Researcher: Which surface of mitochondrial transcription termination factor 4 does this binder cover?

Modeller: A mostly helical patch where aromatic side chains lie among charged ones. The 67-residue minibinder meets it with its second and third helices. Every structure here is computed, and each binding outcome is judged from those structures rather than measured.

Researcher: The target sequence is: MTQQRIDALVSVLKDRCLFTGQQVTEILYSCPRVLQEDPSALEYKFQYAYFRMGIKQRDLVKTRYFQYSMTKIRQRHVFLERLGLYQTPDKKGQTQICNPSVNSVLRVPEAEFLAKTAHSSQEEFEVFKQLLAREGLEEGEGLSVSEDEESDLADTDGSDDDEDKGRNAEGAEGE

The starting binder is: PSLPEIVEEAIEKHKGTRAGRLLEFLLRFVKHELGKIARLEKIEPAYARKEYEQLRRIVIDFVEEAN

Folding the sequences together gives this model.
């Protein structure tokens, strides 16, 4: 990992996602695999959480949001949204329903997510994942995360405990 | 006015501030999502409309928050 790449990712987090320098350090420490992501993909992952899911910077850090693949995030969030079990909060953080916590959506294994958060069957979710993948391929964006077939399985129960330390210095301080 | 135009107008009102920078990121997100919505309409038009309405609400909320 070169310093140039680290600087680009720090710049994205500080200047385009508006994390503080402390928050950037925490992200790199707790989610070191972000150093392998494309800067544009990292920015979109932030935008999705912030604008679509209503999750602000402090909670993104606290829940280690950036360790999850965009495929997992989209699959679980869109599934809940289409079931009426997730609603984008308004500017005051209010919804007409009780949104599940970020951890109950993203941290839990798929079986627990389906049983306790989505109240749905594995069969329904598998059909949904196929439909969502078709939408992604047709969009041309495809989320070239073929890790969809391997990384999401790792997220369900694999090696959650395996954290690498990536506490590199921040670049320019945001605000 | 279109969703991008609404956000672009707000960006100019808040140029040089933290709110203006966040609105610039919102504009990029909006353009990306509109592309997705346009393609989704070919497959599931009713859901594409629902996605558009949600995106519109997001835009209005963030523009109003900046003001």
């Amino acid at each position: 990992m070169t310093q140039q790449r680290i600087d680009a990712l720090v710049s994205v987090l500080k200047d385009r996602c508006l994390f503080t320098g402390q928050q950037v350090t925490e992200i790199l420490y707790s989610c070191p695999r972000v150093l392998q992501e494309d800067p544009s993909a990292l920015e979109y992952k932030f935008q999705y959480a912030y604008f679509r899911m209503g999750i602000k910077q402090r909670d993104l850090v606290k829940t280690r949001y950036f360790q999850y693949s965009m495929t997992k995030i989209r699959q679980r969030h869109v599934f809940l949204e289409r079931l009426g079990l997730y609603q984008t909060p308004d500017k005051k953080g209010q919804t007409q329903i009780c949104n599940p916590s970020v951890n109950s959506v993203l941290r839990v294994p798929e079986a627990e997510f389906l049983a306790k958060t989505a109240h749905s069957s594995q069969e329904e979710f598998e059909v949904f994942k196929q439909l969502l993948a078709r939408e992604g391929l047709e969009e041309g964006e495809g989320l070239s995360v073929s890790e969809d077939e391997e990384s999401d399985l790792a997220d369900t129960d694999g090696s959650d405990d395996d954290e690498d330390k990536g506490r590199n210095a921040e670049g320019a301080e945001g605000e | 006015p279109s969703l991008p135009e609404i956000v672009e107008e707000a960006i100019e009102k808040h140029k040089g501030t933290r709110a203006g920078r966040l609105l610039e990121f919102l504009l990029r997100f909006v353009k990306h999502e509109l592309g997705k919505i346009a393609r989704l309409e070919k497959i599931e038009p009713a859901y594409a409309r629902k996605e558009y309405e949600q995106l519109r609400r997001i835009v209005i909320d963030f523009v109003e928050e900046a003001n």

Each trial mutates the incumbent, the best design so far. In F29M, the binder's Phe29 starts out against the target's Tyr44, Gln47 and Phe51. Is the variant a poorer binder?

Modeller: Yes, it is predicted to be far poorer. No reliable pose emerges. Flexible methionine probably cannot replace a flat, rigid ring among the target's aromatics.

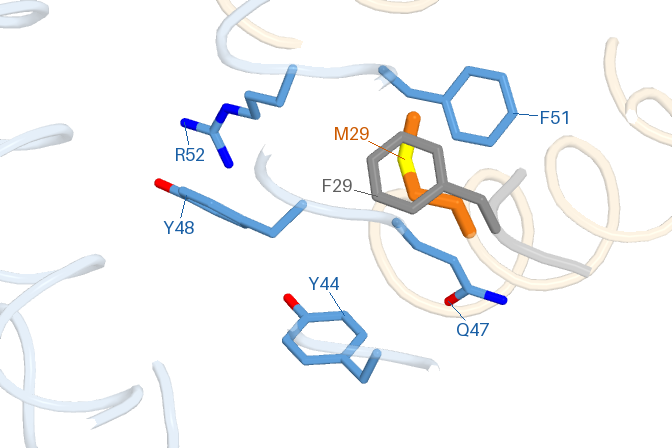
F29M beside the target's Tyr44, Gln47 and Phe51, with the old side chain gray, the new one orange and target residues blue. Throughout, dashed lines are the polar contacts of just the one model drawn; some don't hold up in repeat predictions, and the text doesn't count them.

Researcher: The binder's Glu33 hydrogen-bonds to the target's Tyr44 and forms a salt bridge with its Arg52. Can E33K be regarded as beneficial?

Modeller: No, it is predicted to be highly detrimental, and the binder's placement becomes uncertain. Lysine removes the carboxylate and would presumably repel the arginine.

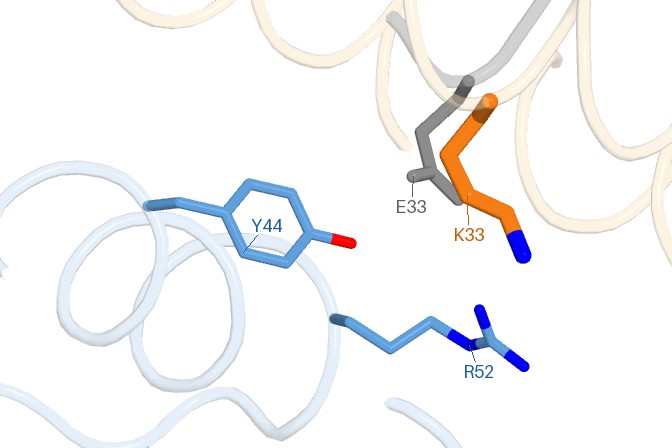
E33K with the target's Tyr44 and Arg52.

Researcher: The binder's Phe25 rests on the target's Arg16 and Leu18. What verdict would you give F25Y?

Modeller: Favourable; predicted binding goes up. Tyr25 hydrogen-bonds to the backbone of the target's Asp15 and lies against its Arg16 and Phe51. This spot seems to suit a hydroxyl that can reach a polar partner. F25Y joins the incumbent.

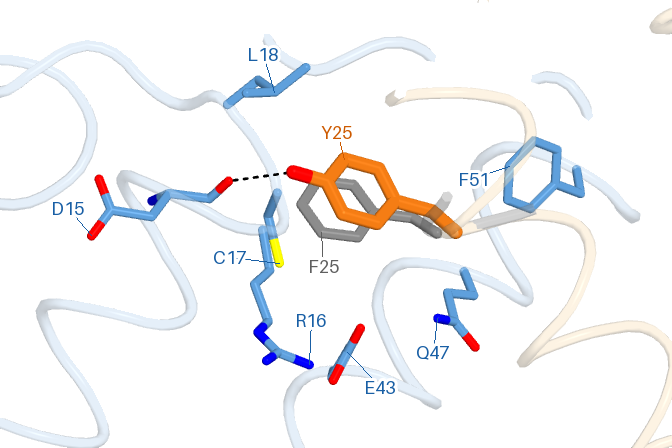
F25Y with the target's Asp15, Arg16, Leu18 and Phe51.

Researcher: The binder's Phe29 now touches the target's Tyr44, Gln47, Tyr48 and Phe51. Does F29Q make a poorer binder?

Modeller: Yes, far poorer in the prediction, with no dependable pose. A polar amide is likely a poor substitute for the ring's broad nonpolar face.

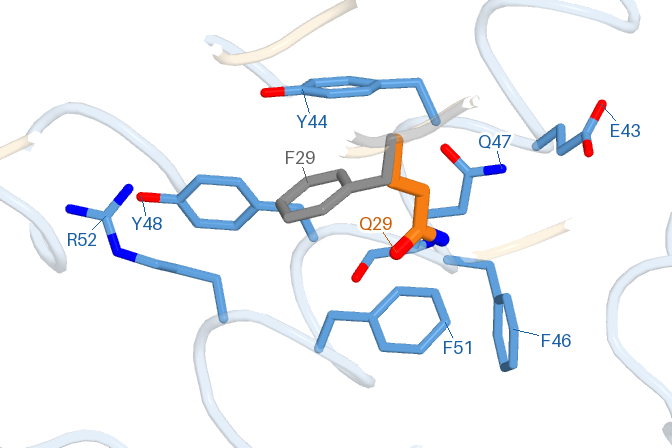
F29Q, laid onto the earlier design's pose, with the target's Tyr44, Gln47, Tyr48 and Phe51.

Researcher: The binder's Glu65 lies against the target's Lys91. Is E65T beneficial?

Modeller: No, it is predicted to be inconsequential. Thr65 only grazes that lysine, while the binder's Asp61 gains packing against it and a hydrogen bond to its backbone, which may compensate. The incumbent keeps Glu65.

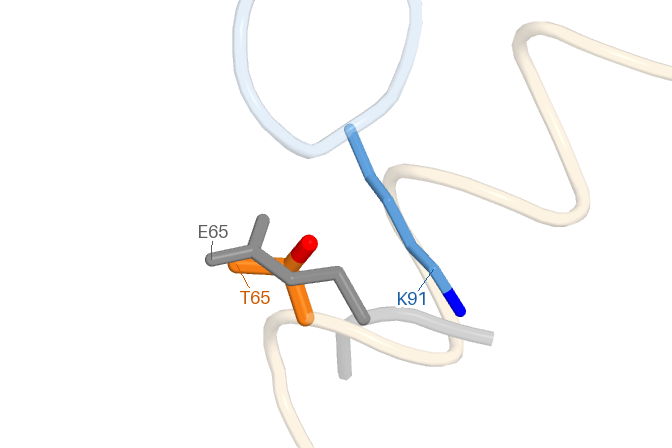
E65T with the target's Lys91.

Researcher: The binder's Leu22 sits against the target's Phe51. What is your verdict on L22N?

Modeller: Favourable; computed binding rises. Asn22 hardly reaches that phenylalanine, so the contacts do not explain the gain. L22N is carried forward alongside F25Y.

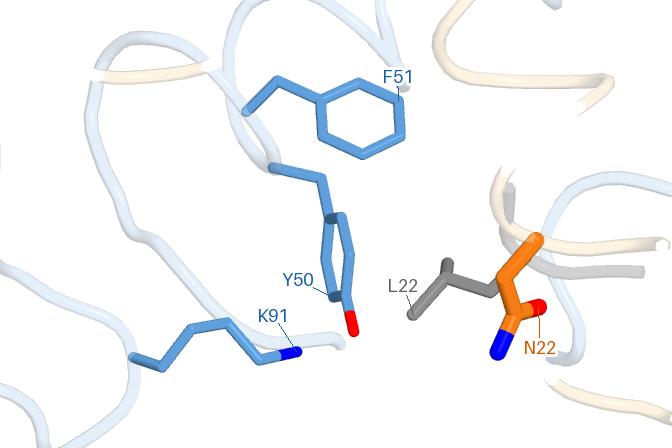
L22N with the target's Tyr50, Phe51 and Lys91.

Researcher: The binder's Gln54 hydrogen-bonds to the target's Thr88. Is the Q54R variant a poorer binder than the incumbent?

Modeller: Yes, it is modelled as poorer. Arg54 gains a salt bridge with the target's Glu81, but gives up the hydrogen bond and approaches the target's positive Arg52. The binder's Leu40 and Ile43 also leave the target's Leu131, and its Tyr47 leaves the target's Val78. A neutral side chain may fit better between opposite charges.

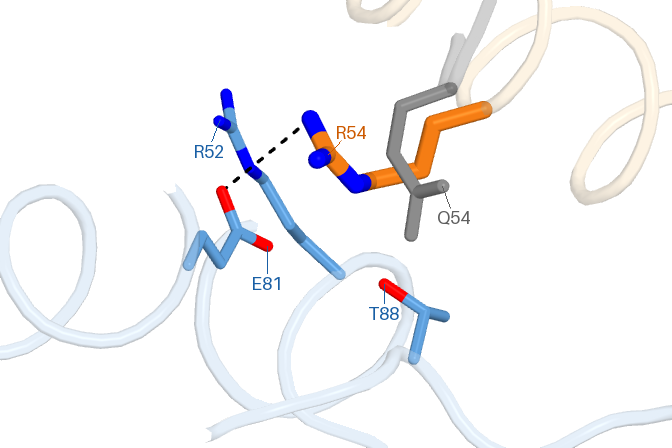
Q54R with the target's Arg52, Glu81 and Thr88.

Researcher: The binder's Phe62 contacts the target's Tyr50, Phe51 and Lys91. Can F62T be called beneficial?

Modeller: No, it is predicted to be strongly detrimental. Thr62 merely brushes the target's Phe51, and the binder's contacts from Leu40 and Tyr47 to the target's Leu131 and Val78 disappear. Short, branched threonine probably lacks the reach for this aromatic surface.

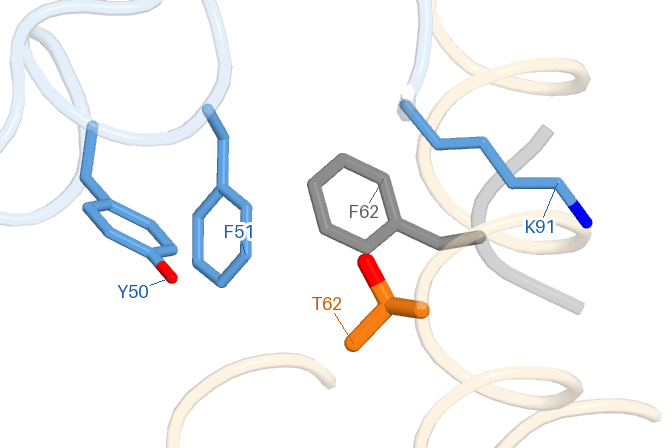
F62T with the target's Tyr50, Phe51 and Lys91.

Researcher: In this incumbent, the binder's Glu33 bonds to the target's Tyr44 and pairs with both its Arg52 and Arg74. What verdict does E33A get?

Modeller: Unfavourable; predicted binding falls sharply, and no convincing pose is found. Alanine adds no repelling charge, which suggests that losing the glutamate's interactions is damaging in itself.

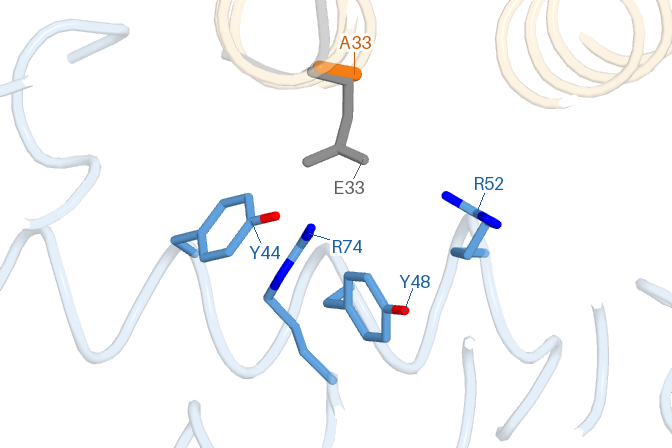
E33A, laid onto the earlier design's pose, with the target's Tyr44, Arg52 and Arg74.

Researcher: The binder's Arg39 lies along the target's Glu135, Glu138 and Glu139, hydrogen-bonding to the backbone of the first and forming a salt bridge with the last. Is R39E a poorer binder?

Modeller: Yes, it is expected to be poorer. Glu39 holds no stable contact, and the binder again loses its packing on the target's Leu131 and Val78. An acid facing this acidic stretch is plausibly repelled.

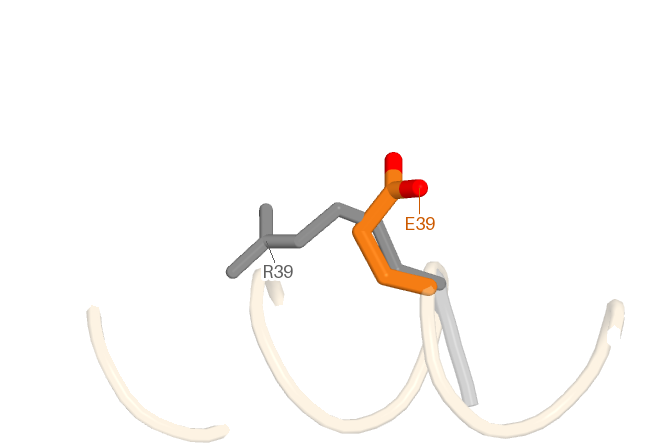
R39E, with the old binder laid onto the new pose and no target residue near enough to draw.

Researcher: Back at the binder's Glu33, with its links to the target's Tyr44, Arg52 and Arg74, is E33D beneficial?

Modeller: No, it is predicted to be severely detrimental. Asp33 keeps the tyrosine hydrogen bond and the Arg52 bridge, but not the one to Arg74. The binder's Phe29 gains contact with the target's Arg52, and its Leu40 leaves the target's Leu131. Charge alone seems insufficient: glutamate's extra methylene may let the carboxylate sit well without pulling the helix out of place.

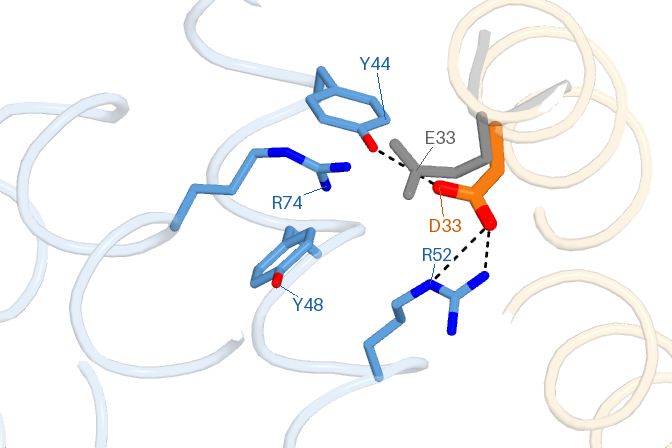
E33D with the target's Tyr44, Arg52 and Arg74.

Researcher: And your verdict on F29L, where the binder's ring meets the target's Tyr44, Gln47, Tyr48 and Phe51?

Modeller: Unfavourable; modelled binding drops steeply. Leu29 retains those neighbours except the target's Tyr48. Taken with methionine and glutamine, this suggests the site needs the size and flatness of a ring, beyond simple hydrophobicity.

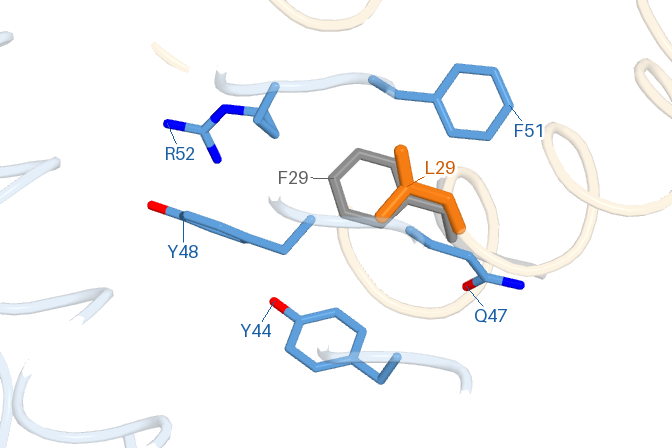
F29L with the target's Tyr44, Gln47, Tyr48 and Phe51.

Researcher: The binder's Leu26 leans on the target's Phe51. Does L26M give a poorer binder?

Modeller: Yes, a poorer one by prediction. Met26 still touches that ring, but the binder's neighbouring Tyr25 loses its hydrogen bond to the target's Asp15 backbone. Leucine's branched shape may hold this part of the helix in a better position.

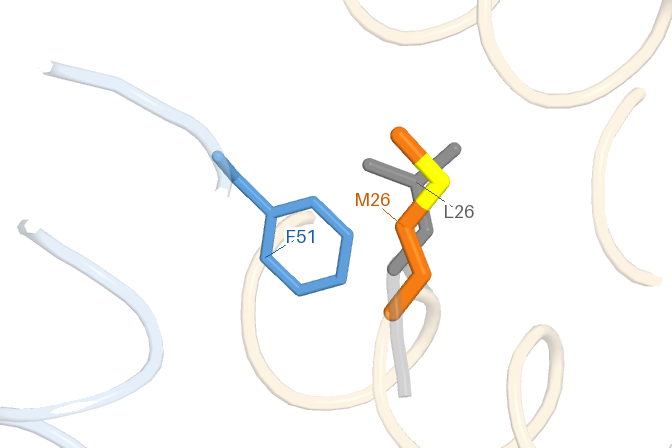
L26M with the target's Phe51.

Researcher: The binder's Tyr25 bonds to the target's Asp15 backbone and rests on its Arg16, while its own backbone bonds to the target's Gln47. Can Y25S be regarded as beneficial?

Modeller: Yes, it is predicted to be highly beneficial. Ser25 hydrogen-bonds to the target's Glu43 and Gln47, keeps the backbone bond and touches the target's Phe51. The pose shifts: the binder's Arg18 now lies on the target's Leu18 and bonds to its backbone, and the binder's Asn22 settles on Phe51.

Tyrosine and serine both offer a hydroxyl, but the smaller one probably lets the helix seat more snugly. The binder's contacts with the target's Tyr48 and Leu131 are lost here, so their loss alone may not explain the earlier setbacks. Ser25 enters the incumbent.

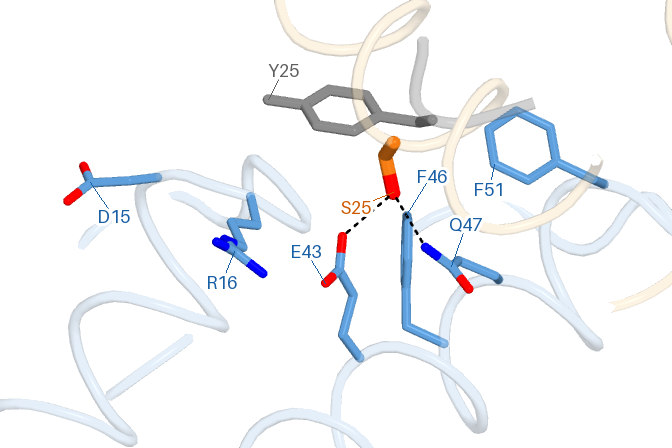
Y25S with the target's Asp15, Arg16, Glu43, Gln47 and Phe51.

Researcher: In the shifted pose, the binder's Phe62 lies on the target's Tyr50 and Phe51. What verdict would you give F62H?

Modeller: Neutral; predicted binding is flat. His62 keeps both contacts, plausibly because it too is a flat ring. The binder's Tyr47 gains a hydrogen bond to the target's Arg82, while its Glu33 loses the bridge to the target's Arg52. The incumbent is unchanged.

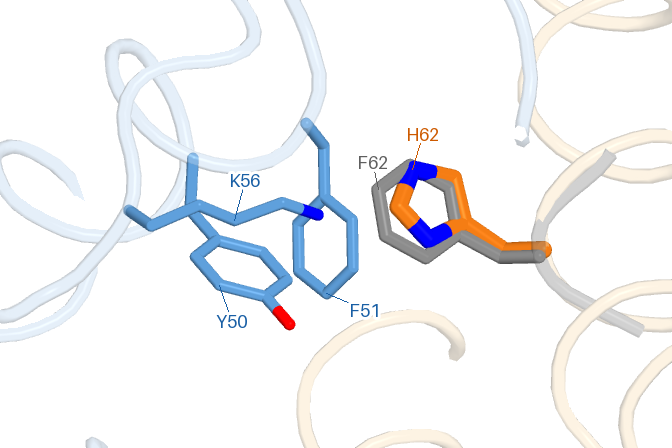
F62H with the target's Tyr50, Phe51 and Lys56.

Researcher: F62E replaces that same binder ring on the target's Tyr50 and Phe51. Is this variant a poorer binder?

Modeller: No, it is predicted to be about equivalent, and Phe62 stays. Glu62 lies against the target's Phe51 alone, and the bridge from the binder's Glu33 to the target's Arg52 again disappears. A ring thus seems optional here. Histidine and glutamate both reach further than threonine, which may be what counts, but threonine's trial precedes Y25S, so the shifted pose could simply be more forgiving.

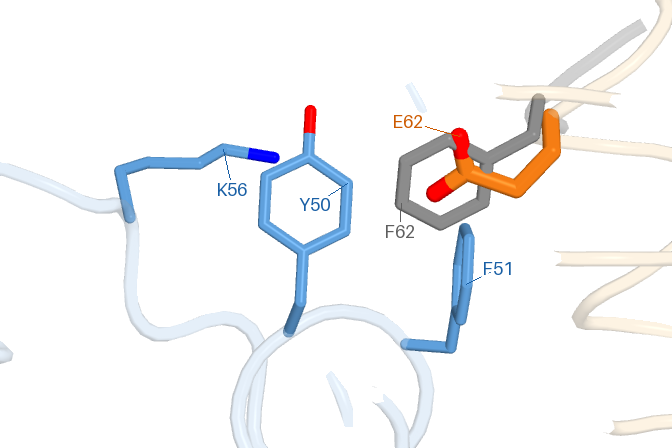
F62E with the target's Tyr50, Phe51 and Lys56.

Researcher: Which design is best overall?

Modeller: The one carrying L22N+F25S, with serine reached by way of tyrosine. It is predicted to bind far better than the start, through a confidently modelled interface.

Its sequence is: PSLPEIVEEAIEKHKGTRAGRNLESLLRFVKHELGKIARLEKIEPAYARKEYEQLRRIVIDFVEEAN

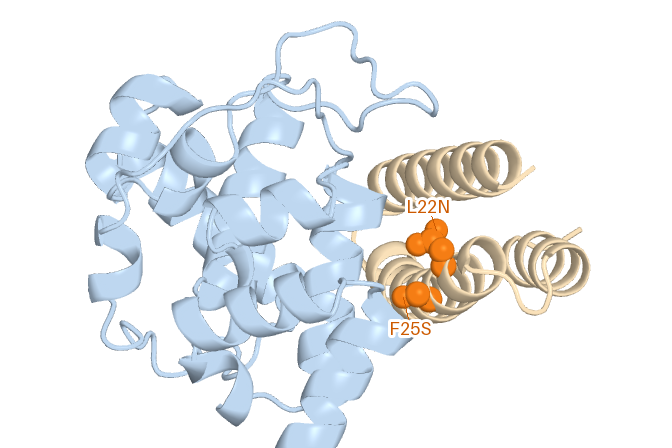
The whole final complex, with the target pale blue, the binder pale orange and side chains that differ from the start as orange spheres.

Researcher: What does this target want from a binder?

Modeller: The predictions favour a second helix anchored by Phe29, against the target's Tyr44, Gln47 and Phe51, and by Glu33, beside the target's Tyr44 and Arg52. Every replacement tried at either position is heavily penalised, even leucine for the ring or aspartate for the acid. They also favour a small hydroxyl at binder position 25, facing the target's Glu43 and Gln47, and leucine at 26 on the target's Phe51. Asparagine beats leucine at 22, for unclear reasons.

On the third helix, they favour neutral glutamine at 54, near the target's Thr88, and a side chain at 62 long enough to lie on the target's Phe51, while 65 tolerates threonine. They weigh against a bulky ring at 25, threonine at 62 in the earlier pose, and like charges facing each other: a positive binder residue at 33 or 54 near the target's Arg52, or an acid at 39 beside the target's glutamates.